User: The target is isoform 2 of signal-transducing adaptor protein 1: MMAKKPPKPAPRRIFQERLKITALPLYFEGFLLVKRSDHQEYKHYWTELRGTTLFFYTDKKSTIYVGKLDIIDLVCLTGQHSTEKNCAKFTLVLPKEEVHVKTENTESGEEWRGFILTVTEVIRFPL
The starting minibinder is: QNSFRLSREGDSIILTVIVRRGENEYREVELAIRFDREGKVYEAQSLRGRQERVTLKSREAFRAFLREKAEEAAQ

Predicted structure:
């Protein structure tokens, strides 16, 4: 948070934003290396998948995200699934951006891919 | 209104969808869903009621399958 403005509204707005985010269902979470279209390199984030949005945090204890990515319009999830014991790589293909992802290990890679794909299908299915 | 739970069991994602049948009556649709390593193939198996396993080659086919099961559960 950058408190460069008149003092009165910033803490309240941050608190209200946190309430809105935490009201969303949390489907999965963990560390990811993420390279967005405007990034020069992979960045390390604690990442939450809530609703249709990935929220990126600098560390696990942070309560204020430093980035977010809405994936409701995910076109496809592509990439070579590494058989190396250390990570999985995939790409989220969105209409305006390709986001490259590395996971901590192969098992979490399968979980991230499965949850992302399932959420994007189910969220678009109103009951 | 999307009411669902997700969990992982082995190589499957377990999807439970809460379907409203009436004012105070709900039924669960429970599916085991598998993806290939590239996320291109859906294989879904109904875990409640009539056992049914299908291979789904597209997002549209998966949505149609899920809609069918939810409609069956709502009746």
């Amino acid at each position: 948070m950058m408190a460069k403005k008149p003092p009165k509204p910033a803490p309240r707005r941050i608190f209200q934003e946190r309430l809105k985010i935490t009201a969303l269902p949390l489907y999965f979470e963990g560390f990811l290396l993420v390279k967005r279209s405007d990034h020069q390199e992979y960045k390390h984030y604690w990442t939450e998948l809530r609703g249709t949005t990935l929220f990126f945090y600098t560390d696990k204890k942070s309560t204020i995200y430093v980035g977010k990515l809405d994936i409701i319009d995910l076109v496809c999830l592509t990439g070579q699934h590494s058989t190396e014991k250390n990570c999985a790589k995939f790409t989220l293909v969105l209409p305006k951006e390709e986001v490259h992802v590395k996971t901590e290990n192969t098992e979490s890679g399968e979980e991230w891919r499965g949850f992302i794909l399932t959420v994007t299908e189910v969220i678009r299915f109103p009951l | 209104q999307n009411s669902f739970r997700l969990s992982r069991e082995g190589d499957s994602i377990i999807l439970t969808v809460i379907v409203r049948r009436g004012e105070n009556e709900y039924r669960e649709v429970e599916l085991a869903i598998r993806f290939d390593r590239e996320g291109k193939v859906y294989e879904a198996q109904s875990l409640r009621g009539r056992q049914e396993r299908v291979t789904l080659k597209s997002r549209e086919a998966f949505r149609a399958f899920l809609r069918e099961k939810a409609e069956e559960a709502a009746q």
Where do they meet?

Model: Binder strand residues F4, L6, I13, L15 and F35 cover target Y27 and a largely hydrophobic helix face from G114 to I123. On the binder's helix, R59 and R63 form salt bridges with target E121, while L66, R67 and A70 meet target F125. All structures and outcomes here are computed, not measured, and real binding may differ.

User: N to L at position 2, F to L at position 4 and R to H at position 59: keep or toss, binding-wise?

Model: N2 hydrogen-bonds to target I123, F4 touches target Y27, V122 and I123, and R59 engages target E121 and L74. Toss; predicted binding worsens. The candidate has no reliable placement, perhaps because polar links and aromatic packing go together.

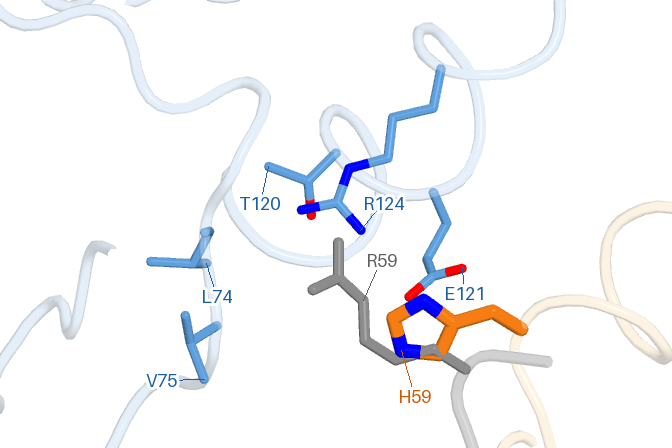
R to H at position 59, old side chain gray and new orange, with target L74 and E121 in blue. Dashes in these pictures mark polar contacts in a single prediction; the text counts only contacts that most of the models share.

User: Tell me what F to Y at position 62 and R to K at position 63 do to affinity.

Model: Both old residues contact target E121. The pair lowers predicted affinity. Though both mutations are conservative, the binder's position becomes uncertain, leaving no contacts to explain why.

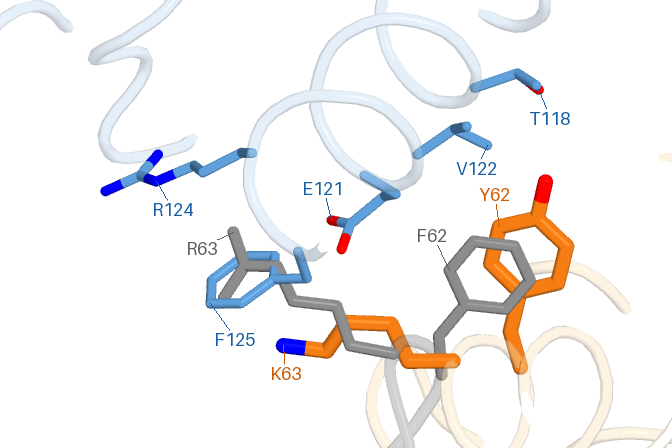
F to Y at position 62 and R to K at position 63, near target E121.

User: Do N to L at position 2, L to I at position 6, I to V at position 13 and F to Q at position 35 improve complementarity?

Model: N2 meets target I123, L6 and I13 share target F115, and F35 covers target G114 and L117. No, modelled binding worsens. No clear pose emerges; smaller or more polar side chains may cover the helix poorly.

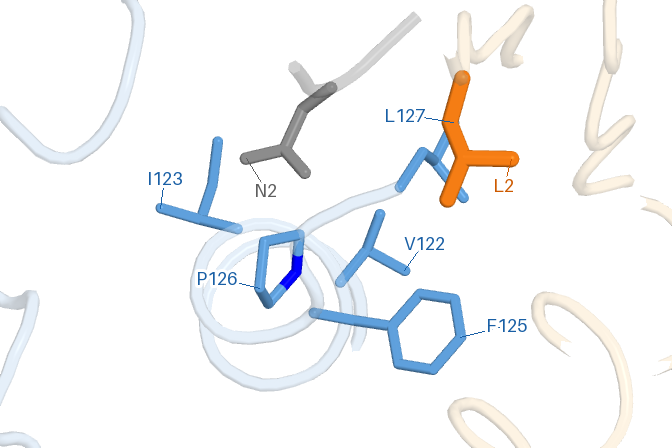
N to L at position 2, near target I123.

User: Do Q to Y at position 1, F to V at position 4 and L to F at position 15 reduce binding?

Model: Q1 has no stable partner, while F4 and L15 share target V122. Yes, they are predicted to reduce it. Docking is unresolved, possibly because the redistributed bulk fits badly.

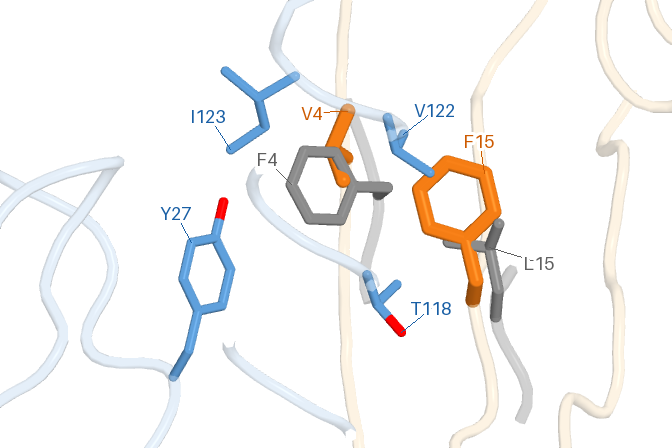
F to V at position 4 and L to F at position 15, near target V122.

User: F to L at position 62 and R to T at position 67: keep or toss?

Model: F62 rests on target E121, and R67 on target F125. Toss; computed binding worsens. The pose is unsettled, and the shorter side chains may not reach those partners.

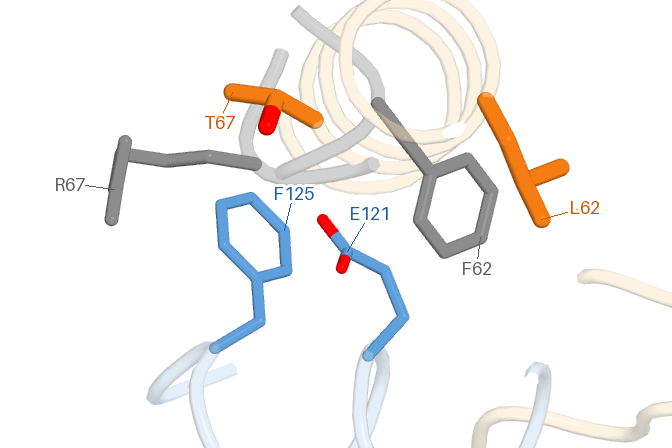
F to L at position 62 and R to T at position 67, near target E121 and F125.

User: How does affinity respond to Q to F at position 1, N to V at position 2, R to I at position 8 and I to A at position 18?

Model: N2 and R8 touch target I123 and E111 respectively; Q1 and I18 make little contact. Predicted affinity falls. Without a dependable pose, the cause is unclear.

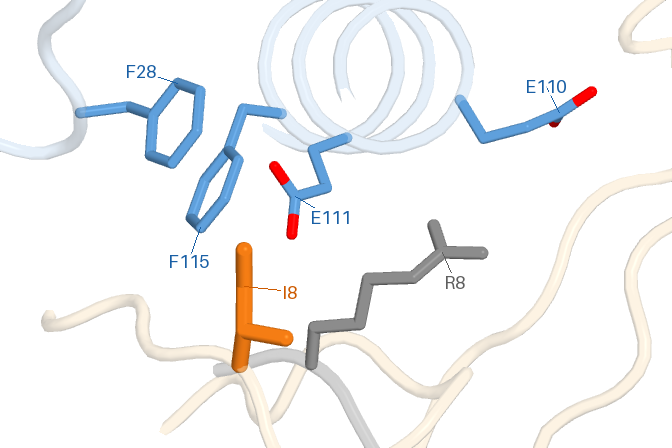
R to I at position 8, near target E111.

User: Do N to Y at position 2, F to M at position 4 and L to I at position 66 improve the fit?

Model: N2 and F4 share target I123, and L66 meets target F125. No, modelled binding worsens, with no firm placement. Every replacement of F4 has removed its ring, which may matter, though none comes alone.

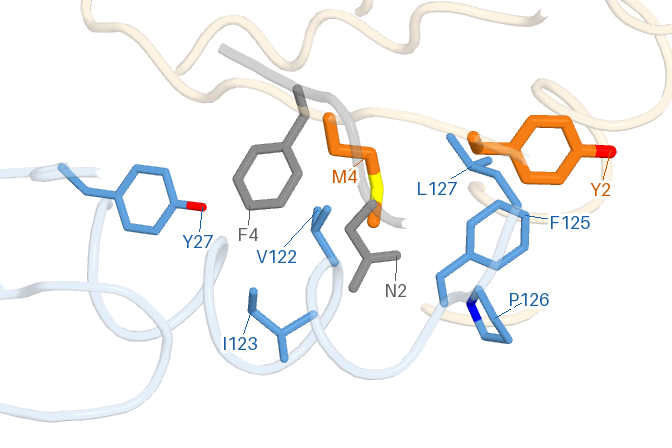
N to Y at position 2 and F to M at position 4, near target Y27 and I123.

User: Do L to G at position 6, V to F at position 17 and F to L at position 62 reduce binding?

Model: L6 contacts target Y27, F115 and T118, V17 grazes target L127, and F62 meets target E121. Yes, expected binding drops. The pose is doubtful; glycine removes packing and may loosen the strand.

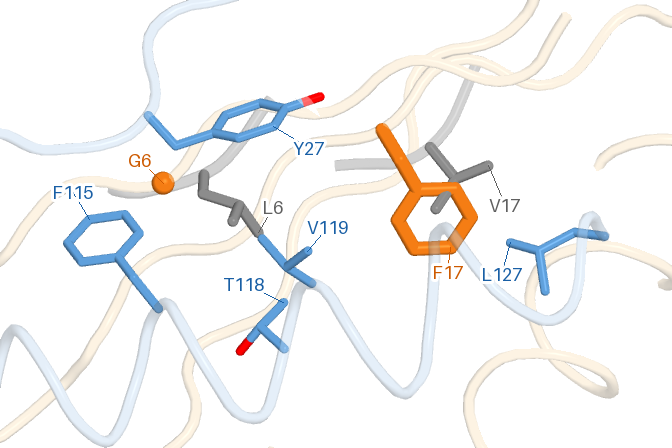
L to G at position 6 and V to F at position 17, near target Y27 and L127.

User: R to E at position 37 and Y to F at position 42: keep or toss?

Model: R37 hydrogen-bonds to target H81 and, through its backbone, target R113; Y42 skims target E121. Keep; predicted binding improves, making this the running best. E37 retains only the backbone bond, and binder L66 moves from target F125 to L127. Glutamate may suit the positive R113 better.

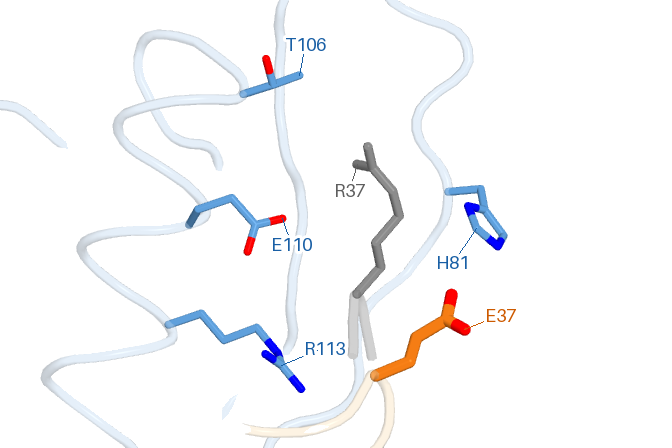
R to E at position 37, near target H81 and R113.

User: Tell me what L to Y at position 6, G to S at position 39 and R to E at position 59 do to affinity.

Model: L6 lies against target Y27 and the helix, G39 brushes that helix, and R59 pairs with target E121. They lower predicted affinity sharply. No trustworthy pose remains; tyrosine may crowd the site, and glutamate may repel E121.

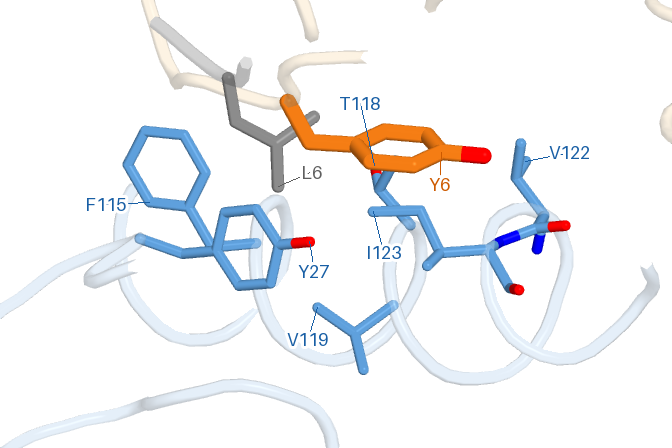
L to Y at position 6, near target Y27 and F115.

User: Do G to I at position 39 and F to Y at position 62 improve complementarity?

Model: G39 grazes target R113, L117 and E121, and F62 now touches target V122. No, computed binding is much worse. Tyrosine at 62 again accompanies an uncertain pose, so its hydroxyl may be unwelcome.

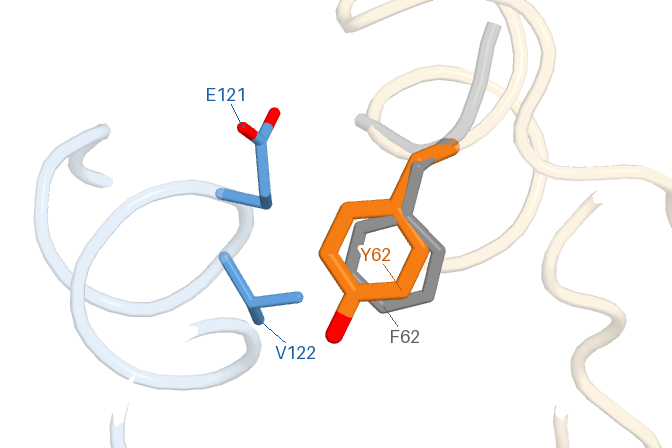
F to Y at position 62, near target E121 and V122.

User: Do I to H at position 33, K to M at position 40 and L to E at position 66 reduce binding?

Model: I33 skims target T118 and V122, K40 skims target V75 and C76, and L66 contacts target L127. Yes, predicted binding falls steeply. Placement is unreliable, plausibly because polar groups enter a hydrophobic patch.

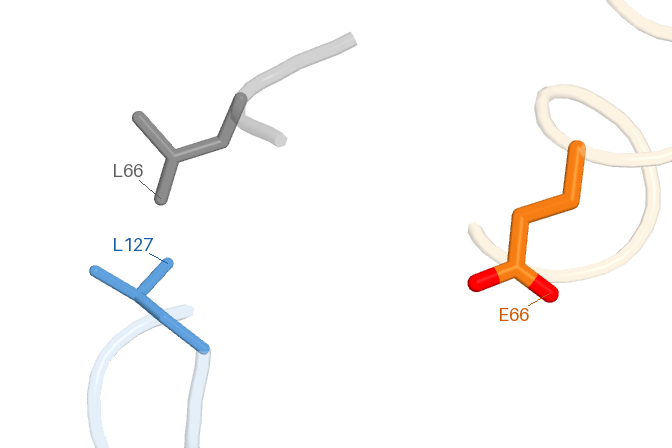
L to E at position 66, near target L127.

User: I to M at position 13, F to W at position 35, R to K at position 53 and A to I at position 70: keep or toss?

Model: I13 touches target G114, F115 and T118, and F35 target L117 and T118; the others lack stable partners. Keep; modelled binding improves, and all four carry forward. In a shifted pose, M13 reaches target Y27, W35 covers target G114 and L117, and I70 meets target L127. Binder L6 gains a backbone hydrogen bond to Y27. Larger hydrophobic side chains may fill the interface better.

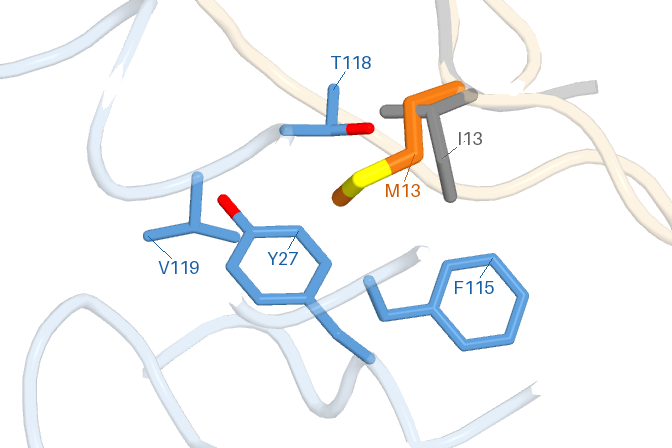
I to M at position 13, near target Y27 and F115.

User: What do D to K at position 11, K to E at position 40 and R to Q at position 63 do to affinity?

Model: D11 brushes target F115, K40 sits near target R113, and R63 contacts target E121 and F125, close to R124. They raise predicted affinity, giving a new running best. K11 and E40 make only light contact, and Q63 keeps F125. Relieving repulsion from R113 and R124 may outweigh the lost salt bridge.

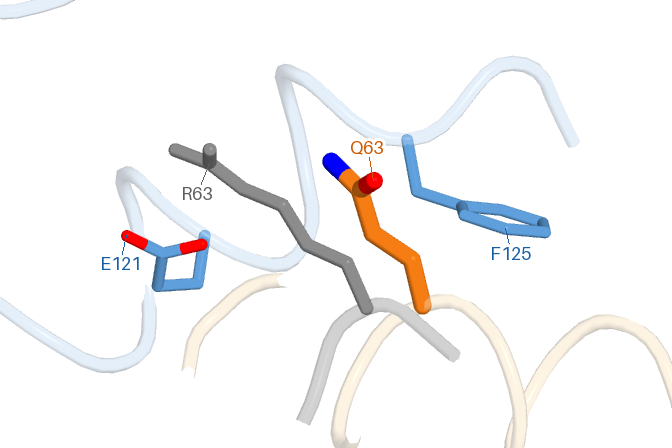
R to Q at position 63, near target E121 and F125.

User: Do E to R at position 40, R to P at position 59 and I to N at position 70 improve the fit?

Model: E40 grazes target Q80, R59 pairs with target E121, and I70 meets target F125. No, expected binding worsens greatly, with no settled pose. Proline cannot form the salt bridge and may distort the binder's helix.

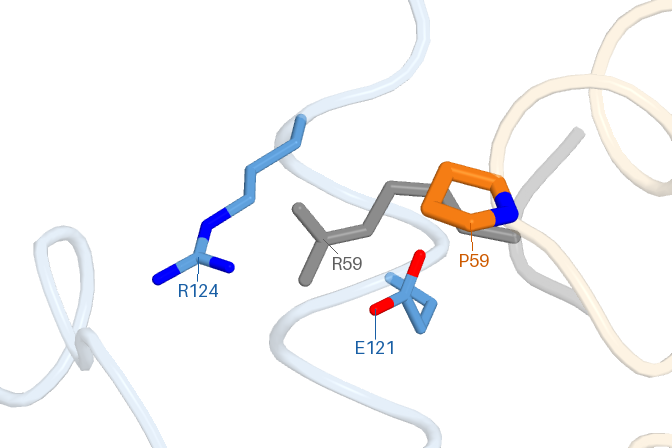
R to P at position 59, near target E121 and R124.

User: Do E to F at position 37, E to M at position 40 and L to I at position 66 reduce binding?

Model: E37 now forms a salt bridge with target R113, E40 brushes target Q80, and L66 touches target F125. Yes, predicted binding drops greatly. F37 lies against target H81, E110 and R113, and I66 keeps F125, but binder M13 and L15 lose target V119 and V122 respectively. Losing negative charge near R113 probably contributes.

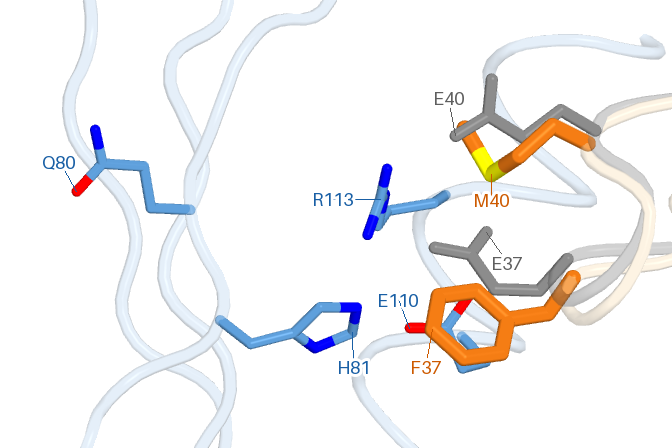
E to F at position 37 and E to M at position 40, near target Q80 and R113.

User: S to E at position 7, G to L at position 39 and V to S at position 41: keep or toss?

Model: S7 skims target Y27; the others have no lasting contact. Keep; computed binding improves, so this becomes the running best. The pose shifts, and E7 lies against target P11 and R12, hydrogen-bonding to the latter's backbone. That foothold may explain the gain, though L39 and S41 could act indirectly.

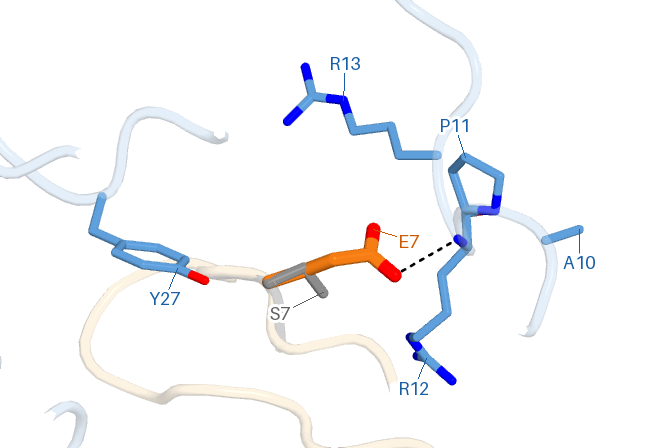
S to E at position 7, near target P11 and R12.

User: Tell me what L to R at position 6 and R to E at position 59 do to affinity.

Model: L6 contacts target Y27, V119 and V122, and R59 pairs with target E121. They lower predicted affinity sharply. No convincing pose remains, plausibly because one buries a charge and the other sets two acids together.

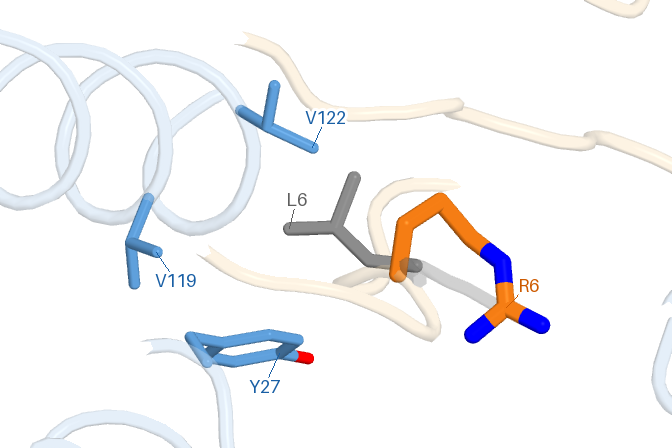
L to R at position 6, near target Y27, V119 and V122.

User: Which design is best overall?

Model: Predicted to bind far better than the start, it is the candidate that adds E7, L39 and S41 to the earlier kept mutations: QNSFRLEREGKSMILTVIVRRGENEYREVELAIRWDEELESFEAQSLRGRQEKVTLKSREAFQAFLREKIEEAAQ

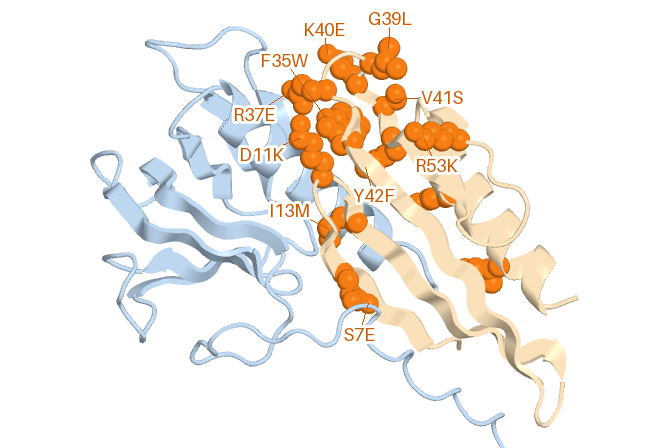
The final complex, target pale blue and binder pale orange, with side chains that differ from the start as orange spheres.

User: What does this target want from a binder?

Model: The mutations come in groups, so individual roles are inferred. The predictions favor hydrophobic binder residues F4, L6, M13, L15, W35 and F62 over target Y27 and the helix, with L66 on target F125. Around them, they favor matched charges: binder E37 by target R113, R59 by target E121, and neutral glutamine at 63. Binder E7, E9 and E30 add an acidic patch around target R12.

They disfavor candidates that put glycine, tyrosine or arginine at binder position 6, replace F4 or F62, place a charge at 66, remove the acids at 37 and 40, or give up arginine at 59.